Researcher: The target is glutamyl-tRNA amidotransferase from Alphaproteobacteria, possibly a single domain of it: MSLENKIDLKLTEALKNKEKNIFPTLRLIISAIKDLKISKKVREGYLKDNEVIGILKKMIKQRNDSCEAYKKAGRDDLLNNEKKEIEIINEFLPTQLNENETAKLCEDIVKNTNSNSMKDMGKVMGALKTKHGDILDFSVVNRILKTLLNK

The starting minibinder is: SPEDEAKRREARRVVRELREALKAVDVERIADSLPRMIELEAQGYAKGLAEPLQVRRQLPAVLERIEEAQ

Co-folded model of the target and the binder:
Amino acid sequence: MSLENKIDLKLTEALKNKEKNIFPTLRLIISAIKDLKISKKVREGYLKDNEVIGILKKMIKQRNDSCEAYKKAGRDDLLNNEKKEIEIINEFLPTQLNENETAKLCEDIVKNTNSNSMKDMGKVMGALKTKHGDILDFSVVNRILKTLLNK
Amino acid sequence: SPEDEAKRREARRVVRELREALKAVDVERIADSLPRMIELEAQGYAKGLAEPLQVRRQLPAVLERIEEAQ
Repeated sequence: MSLENKIDLKLTEALKNKEKNIFPTLRLIISAIKDLKISKKVREGYLKDNEVIGILKKMIKQRNDSCEAYKKAGRDDLLNNEKKEIEIINEFLPTQLNENETAKLCEDIVKNTNSNSMKDMGKVMGALKTKHGDILDFSVVNRILKTLLNK
Repeated sequence: SPEDEAKRREARRVVRELREALKAVDVERIADSLPRMIELEAQGYAKGLAEPLQVRRQLPAVLERIEEAQ
């Protein structure tokens, strides 16, 4: 069963159980999926799981940026709402690697590609995205790679 | 097979029901028919039907109307 199908089924559960607290977030996810399908001219079938994961990660990043702004503004009510939306979206993502696990993957890719400087950043980032993109936070990856490659 | 043909007939019926439920903004009918459409699509019994894509395109707007009514 595809990730898109799992999201659709969660919507039907929310409708049946009248879960009004998660419904608006699910609608935004479904709308973003529809928009991507239109943009890619998909006429039949489902998006690939990595395409859906990309949508979800973009939505989380946008909400994390808002959380930072609301925290600085002292808007705890808005901050809590954004955190609840992030929790809902995270339910559909595969488990993300923590910082230590991310660092180990970065070190392995740097070693396996014989990379040793910032000119190698694009090559290393590309390999990480291809092999492990679904489970990595690329802001964390960028920081770690700068440490490993800035010699 | 007769079972496969029955499921294809069911897929057409379920998709039509879902379209009608969406037009009526009928939450219970949507919640009842949408999971079955998804199951039949995943099993391949909706292949060649244009209506499942049309339903999915209409779904966000109908959900927004449901939210506003609540």

Modeller: All the structures and effects here are computed predictions, and none has been confirmed by experiment.

Researcher: The first trial is E64P, in the binder's third helix. What happens?

Modeller: Predicted affinity falls sharply. Glu64 rests against the target's Arg27, whereas the proline variant has no reliable placement on the target. Proline lacks the backbone NH needed for helical hydrogen bonding, so it probably distorts this stretch. The starting design remains the current lead.

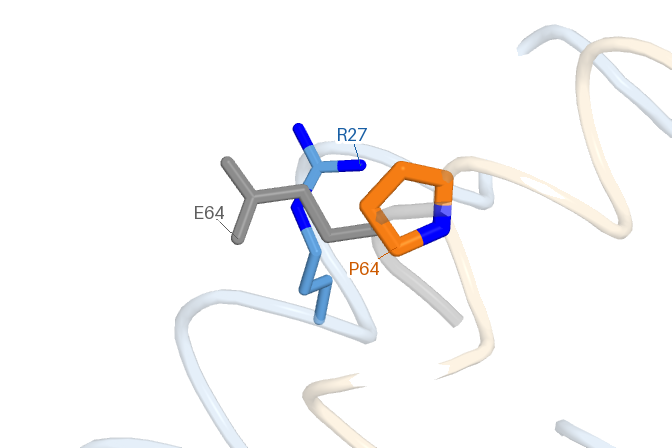
E64P beside target Arg27, with the old side chain gray, the new one orange and target residues blue. Here and below, any dashes link polar atoms that lie close in one sampled model; a bond that most other predictions lack is treated as absent in the text.

Researcher: What about L34Y, in the second helix?

Modeller: Computed binding goes down. Leu34 lies against the target's Thr12, and with tyrosine the way the binder docks becomes uncertain. The hydroxyl may be hard to accommodate, since burying a polar group without a hydrogen-bond partner is costly.

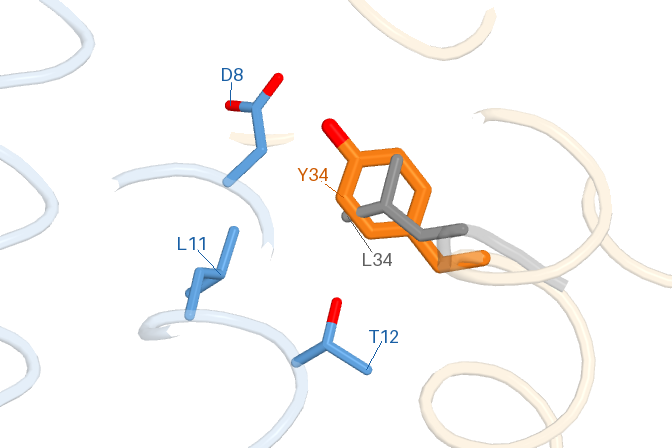
L34Y with target Asp8, Leu11 and Thr12.

Researcher: And A31W, about a turn earlier?

Modeller: That brings a large predicted loss. Ala31 sits against the target's Lys16, and the tryptophan variant yields no convincing complex. A methyl group lets two helices approach closely, and an indole ring probably cannot fit the same space.

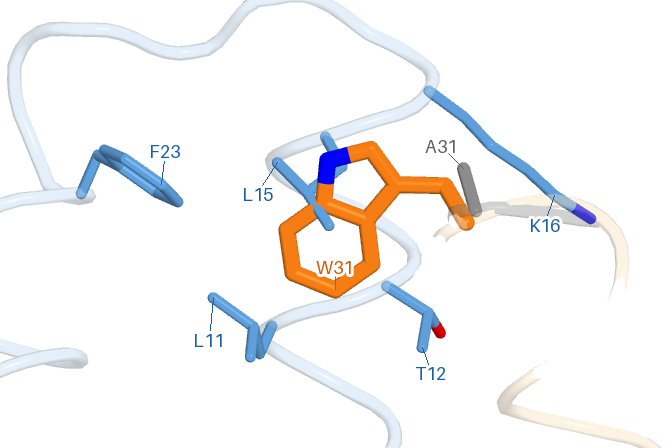
A31W laid onto the earlier design's pose, with target Leu11, Thr12, Leu15, Lys16 and Phe23.

Researcher: How does L63K fare, in the third helix?

Modeller: The modelled interface deteriorates severely. Leu63 nestles among the target's Leu11, Leu15, Phe23 and Arg27, and with lysine there is no dependable binding mode. It would presumably put a positive charge into a largely hydrophobic patch, next to an arginine that is already positive.

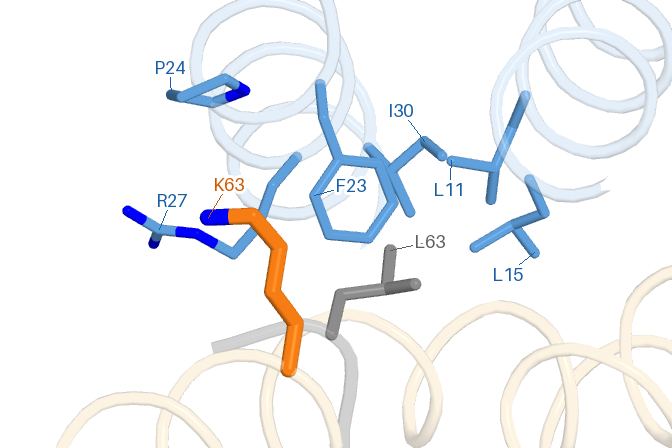
L63K laid onto the earlier design's pose, with target Leu11, Leu15, Phe23, Pro24, Arg27 and Ile30.

Researcher: What does E5A do in the first helix?

Modeller: Predicted affinity is essentially unchanged. Neither glutamate nor alanine makes steady contact with the target here. Elsewhere, the binder's Leu63 loses touch with the target's Phe23, at no evident cost. The mutation is not kept.

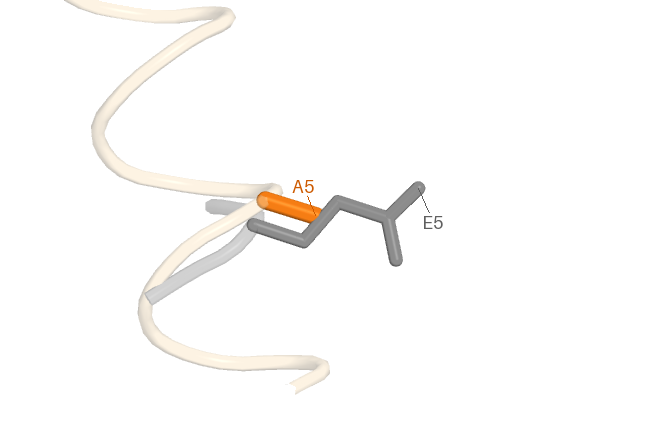
E5A, with no target residue close enough to be drawn.

Researcher: And L59A, in the third helix?

Modeller: It is expected to hurt badly. Leu59 only grazes the target's Leu11 and Ile30, yet the alanine variant cannot be placed with confidence. Such light contacts hardly explain the loss. Perhaps the leucine also braces the binder's own helices or shields neighbouring contacts from water.

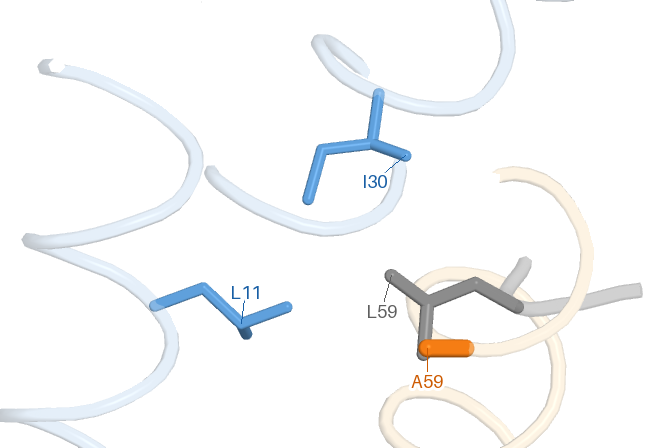
L59A laid onto the earlier design's pose, with target Leu11 and Ile30.

Researcher: What comes of L53V, earlier in that helix?

Modeller: Predicted affinity rises. Leu53 touches Arg43 in a target loop, while valine touches both Arg43 and Glu44. The binder's Arg56 also no longer sits close to the target's Lys37, another positive charge. The shorter side chain may let the loop settle more snugly, and less repulsion could contribute. The L53V design becomes the current lead.

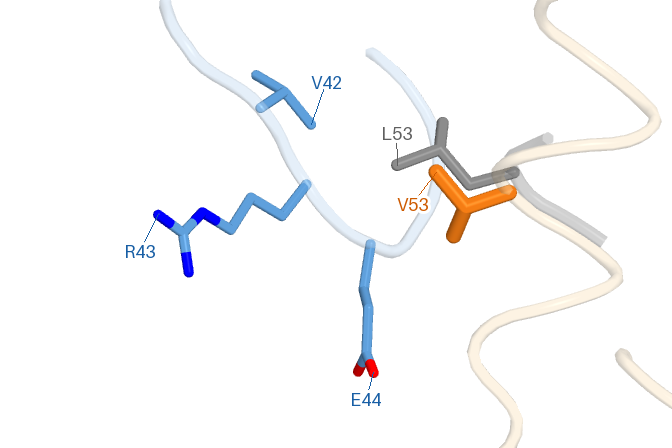
L53V with target Val42, Arg43 and Glu44.

Researcher: On that background, what does E64F do?

Modeller: Computed binding stays about level. Phenylalanine leans on the target's Arg27, as glutamate does, so the negative charge seems dispensable. Farther away, the binder's Ile38 loses contact with the target's Leu9, and its Glu41 loses a hydrogen bond to the target's Tyr46. The current lead keeps Glu64.

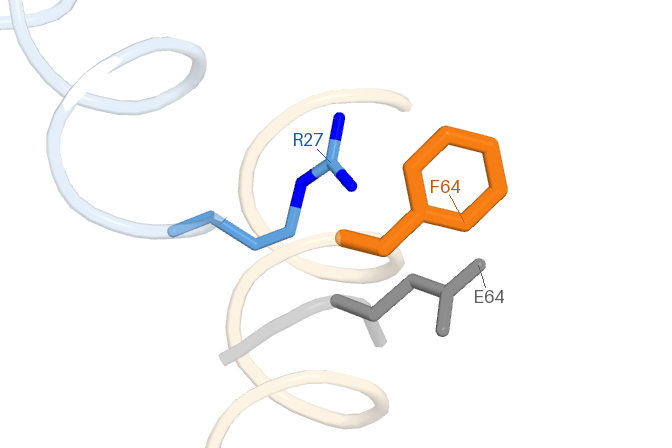
E64F with target Arg27.

Researcher: And L34F, in the second helix?

Modeller: There is no appreciable predicted gain or loss. Leucine contacts the target's Thr12, and phenylalanine reaches Asp8 and Leu11 as well, but that broader contact earns it no place in the current lead. Since the ring is tolerated, tyrosine's hydroxyl looks the likelier problem in L34Y, although that trial uses the starting background.

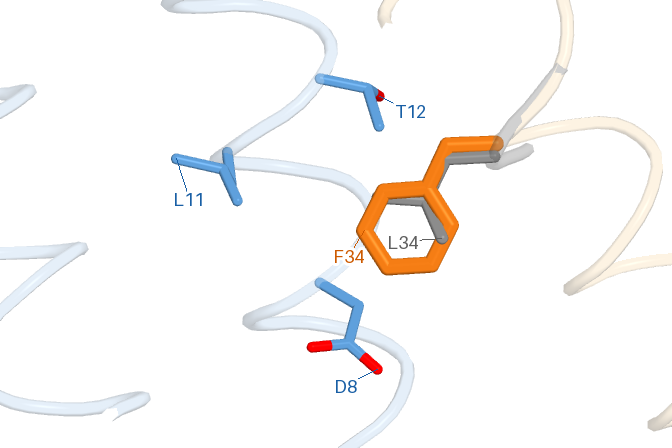
L34F with target Asp8, Leu11 and Thr12.

Researcher: What about A50K, in the third helix?

Modeller: It is expected neither to help nor to hurt. Ala50 has no lasting contact with the target, and the longer, charged lysine finds none either. The current lead stands.

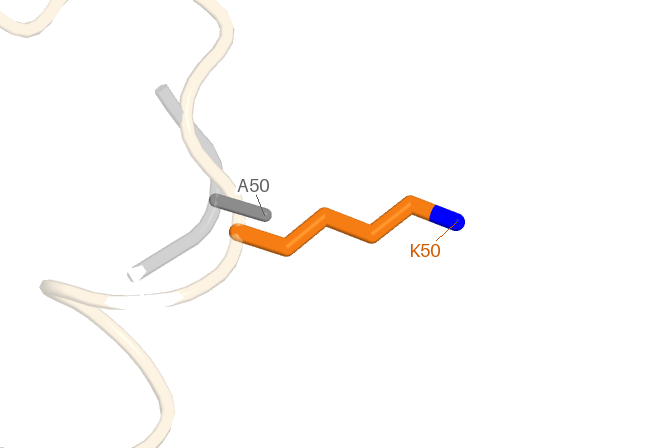
A50K, with no target residue close enough to be drawn.

Researcher: How does E64M compare?

Modeller: The modelled interface holds steady, so the mutation is left out. Methionine takes over glutamate's contact with the target's Arg27. With acidic, aromatic and flexible nonpolar side chains all accepted, proline's effect most plausibly comes from the backbone.

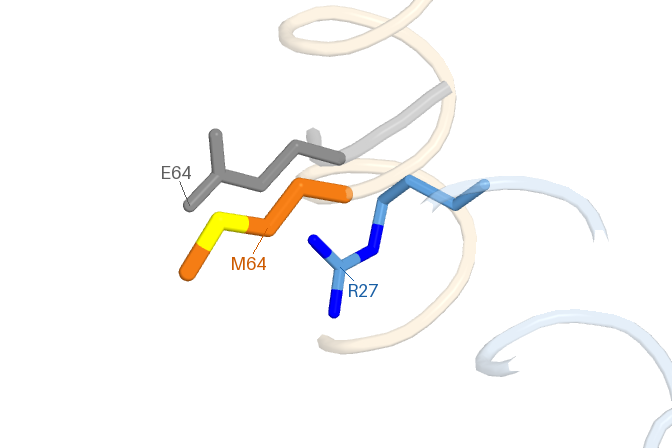
E64M with target Arg27.

Researcher: What happens with L34A?

Modeller: Computed binding goes down steeply. Leucine covers the target's Thr12, but with alanine no trustworthy arrangement of the two proteins emerges. Taken with phenylalanine and tyrosine, this suggests that the position needs a sizeable, wholly nonpolar side chain.

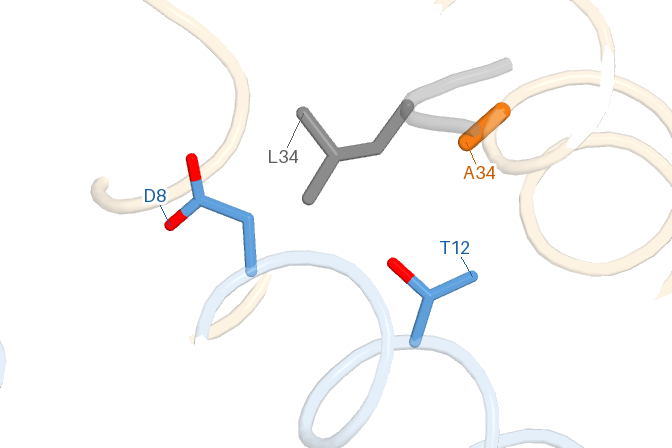
L34A with target Asp8 and Thr12.

Researcher: And I66D, late in the third helix?

Modeller: The predicted loss is large. Ile66 lies against the target's Phe23, while the aspartate variant has no well-defined position on the target. A short, charged side chain that prefers water is probably a poor cover for that aromatic ring.

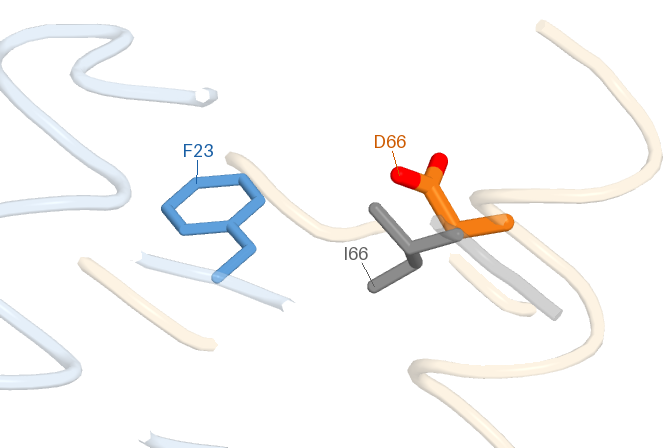
I66D with target Phe23.

Researcher: What about I66L at the same position?

Modeller: Predicted affinity falls, though less drastically. Leucine keeps isoleucine's contact with the target's Phe23. However, the binder's Val53 lets go of the target's Arg43 and Glu44, and its Pro60 loses the target's Lys34. Different branching may nudge the whole helix, so shape seems to matter as well as hydrophobicity.

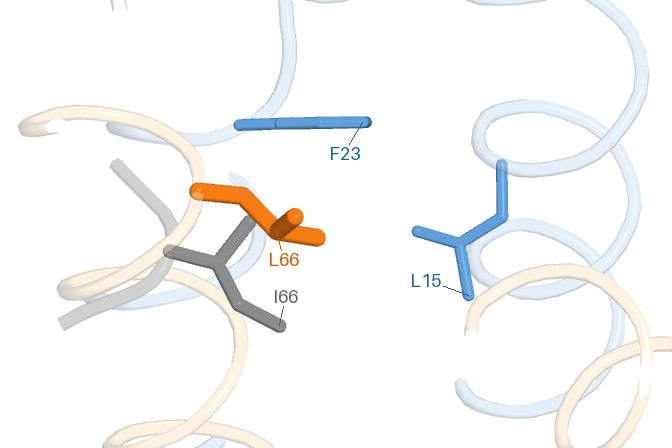
I66L with target Leu15 and Phe23.

Researcher: What does L63F do?

Modeller: The modelled interface deteriorates. In the current lead, Leu63 touches the target's Leu11, Phe23 and Arg27. Phenylalanine touches Leu11, Leu15 and Ile30, and the binder shifts. Its Glu28 picks up the target's Lys16, and its Leu34 and Pro35 pick up Leu9. Meanwhile Pro35, Ile38 and Val53 lose the target's Thr12, Asp8 and Arg43, respectively. The ring appears too bulky to sit as leucine does.

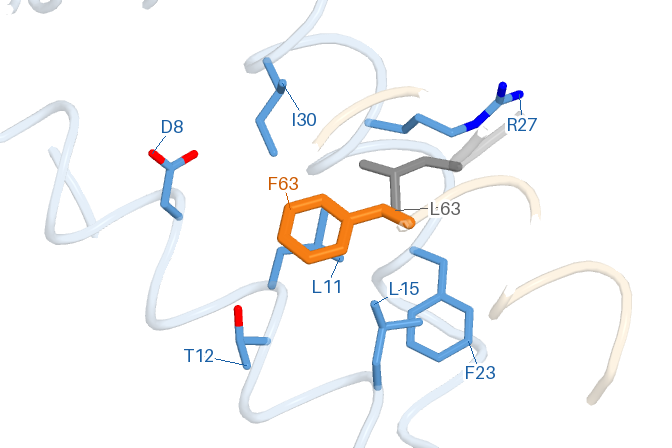
L63F with target Asp8, Leu11, Thr12, Leu15, Phe23, Arg27 and Ile30.

Researcher: And I38N, in the second helix?

Modeller: That mutation is expected to hurt. Ile38 rests on the target's Asp8 and Leu9. Asparagine gives up Leu9, but touches Asp8 and Tyr46 and hydrogen bonds to both, the Tyr46 bond involving backbone. The binder's Ala42 also meets Tyr46. However, its Glu41 loses the hydrogen bond to Tyr46, its Val53 loses the target's Glu44, and its Arg56 is again near the target's Lys37. The new polar bonds apparently do not repay the lost packing and the rearrangement.

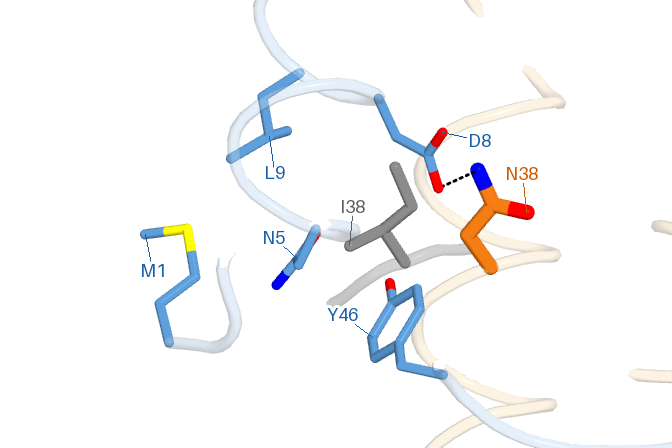
I38N with target Met1, Asn5, Asp8, Leu9 and Tyr46.

Researcher: How does P60T fare, in the third helix?

Modeller: Computed binding goes down. Pro60 fits against the target's Ile30, Ser31 and Lys34, and threonine trades all three for Arg27. The binder's Pro35, Glu41 and Val53 gain contacts with the target's Leu9, Tyr46 and Lys37, respectively, but its Ile38 loses Asp8 and Val53 loses Arg43 and Glu44. Proline's compact ring, or the shape it gives the helix, probably suits this spot.

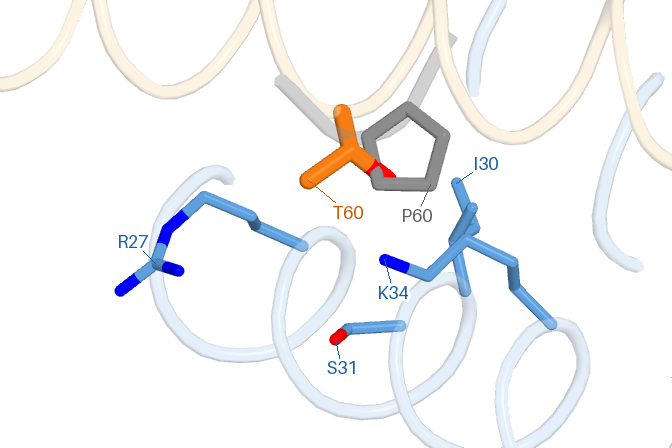
P60T with target Arg27, Ile30, Ser31 and Lys34.

Researcher: And P35A, in the second helix?

Modeller: Predicted affinity rises substantially. Alanine touches the target's Thr12 just as proline does, and the binder's Glu41 gains packing against the target's Tyr46. That small difference does not account for so large a gain. Alanine may give a more regular helix that presents its neighbours better. P35A joins L53V in the current lead.

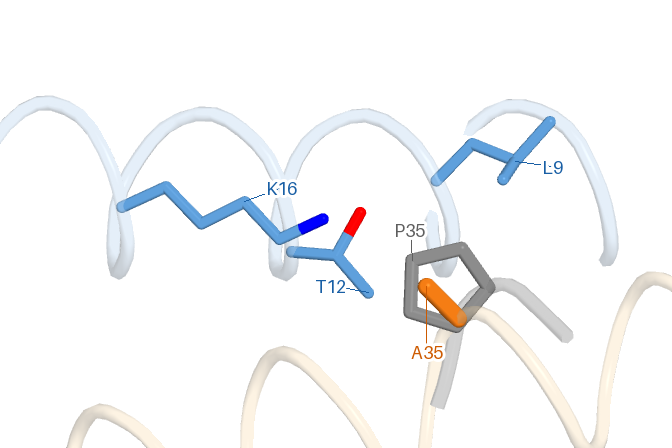
P35A with target Leu9, Thr12 and Lys16.

Researcher: Which design is best overall?

Modeller: The one carrying P35A/L53V, with a large predicted gain over the start and a confidently modelled interface: SPEDEAKRREARRVVRELREALKAVDVERIADSLARMIELEAQGYAKGLAEPVQVRRQLPAVLERIEEAQ

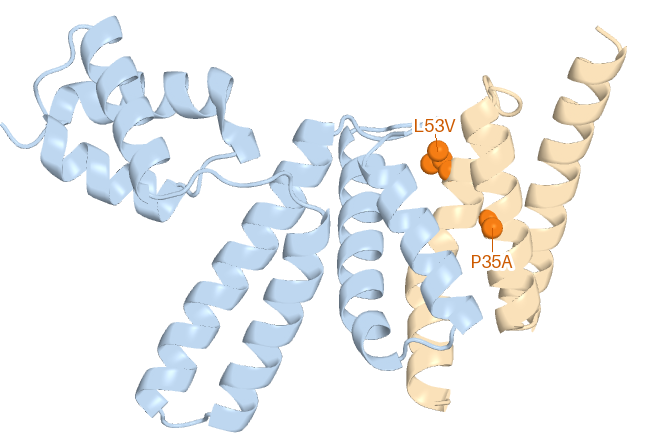
The whole final complex, with the target pale blue, the binder pale orange and the side chains that differ from the start as orange spheres.

Researcher: So what does this target want from a binder?

Modeller: The predictions favor two helices presenting well-fitted nonpolar side chains. On the binder's second helix, that means small residues at 31 and 35, alanine in both cases, facing the target's Leu15, Lys16 and Thr12. Position 34 takes leucine or phenylalanine over Thr12, and position 38 prefers isoleucine against Asp8 and Leu9.

On the third helix, they favor Val53 at the target's Arg43 and Glu44, Pro60 against Ile30, Ser31 and Lys34, Leu63 against Leu11 and Arg27, and Ile66 on Phe23. Leu59 matters despite its light contact, whereas positions 5, 50 and 64 tolerate some change.

Around these, the binder's Asp32, Arg56 and Glu67 form salt bridges with the target's Lys16, Asp8 and Arg27, respectively, and its Glu41 hydrogen bonds to Tyr46. No trial tests these four directly.

The predictions argue against charge at 63 or 66, tyrosine at 34, asparagine at 38, extra bulk at 31 or 63, and trimming 34 or 59 to alanine. Even leucine for isoleucine at 66 is disfavored. Proline depends on its setting: it is preferred to threonine at 60, but is best avoided at 35 and 64.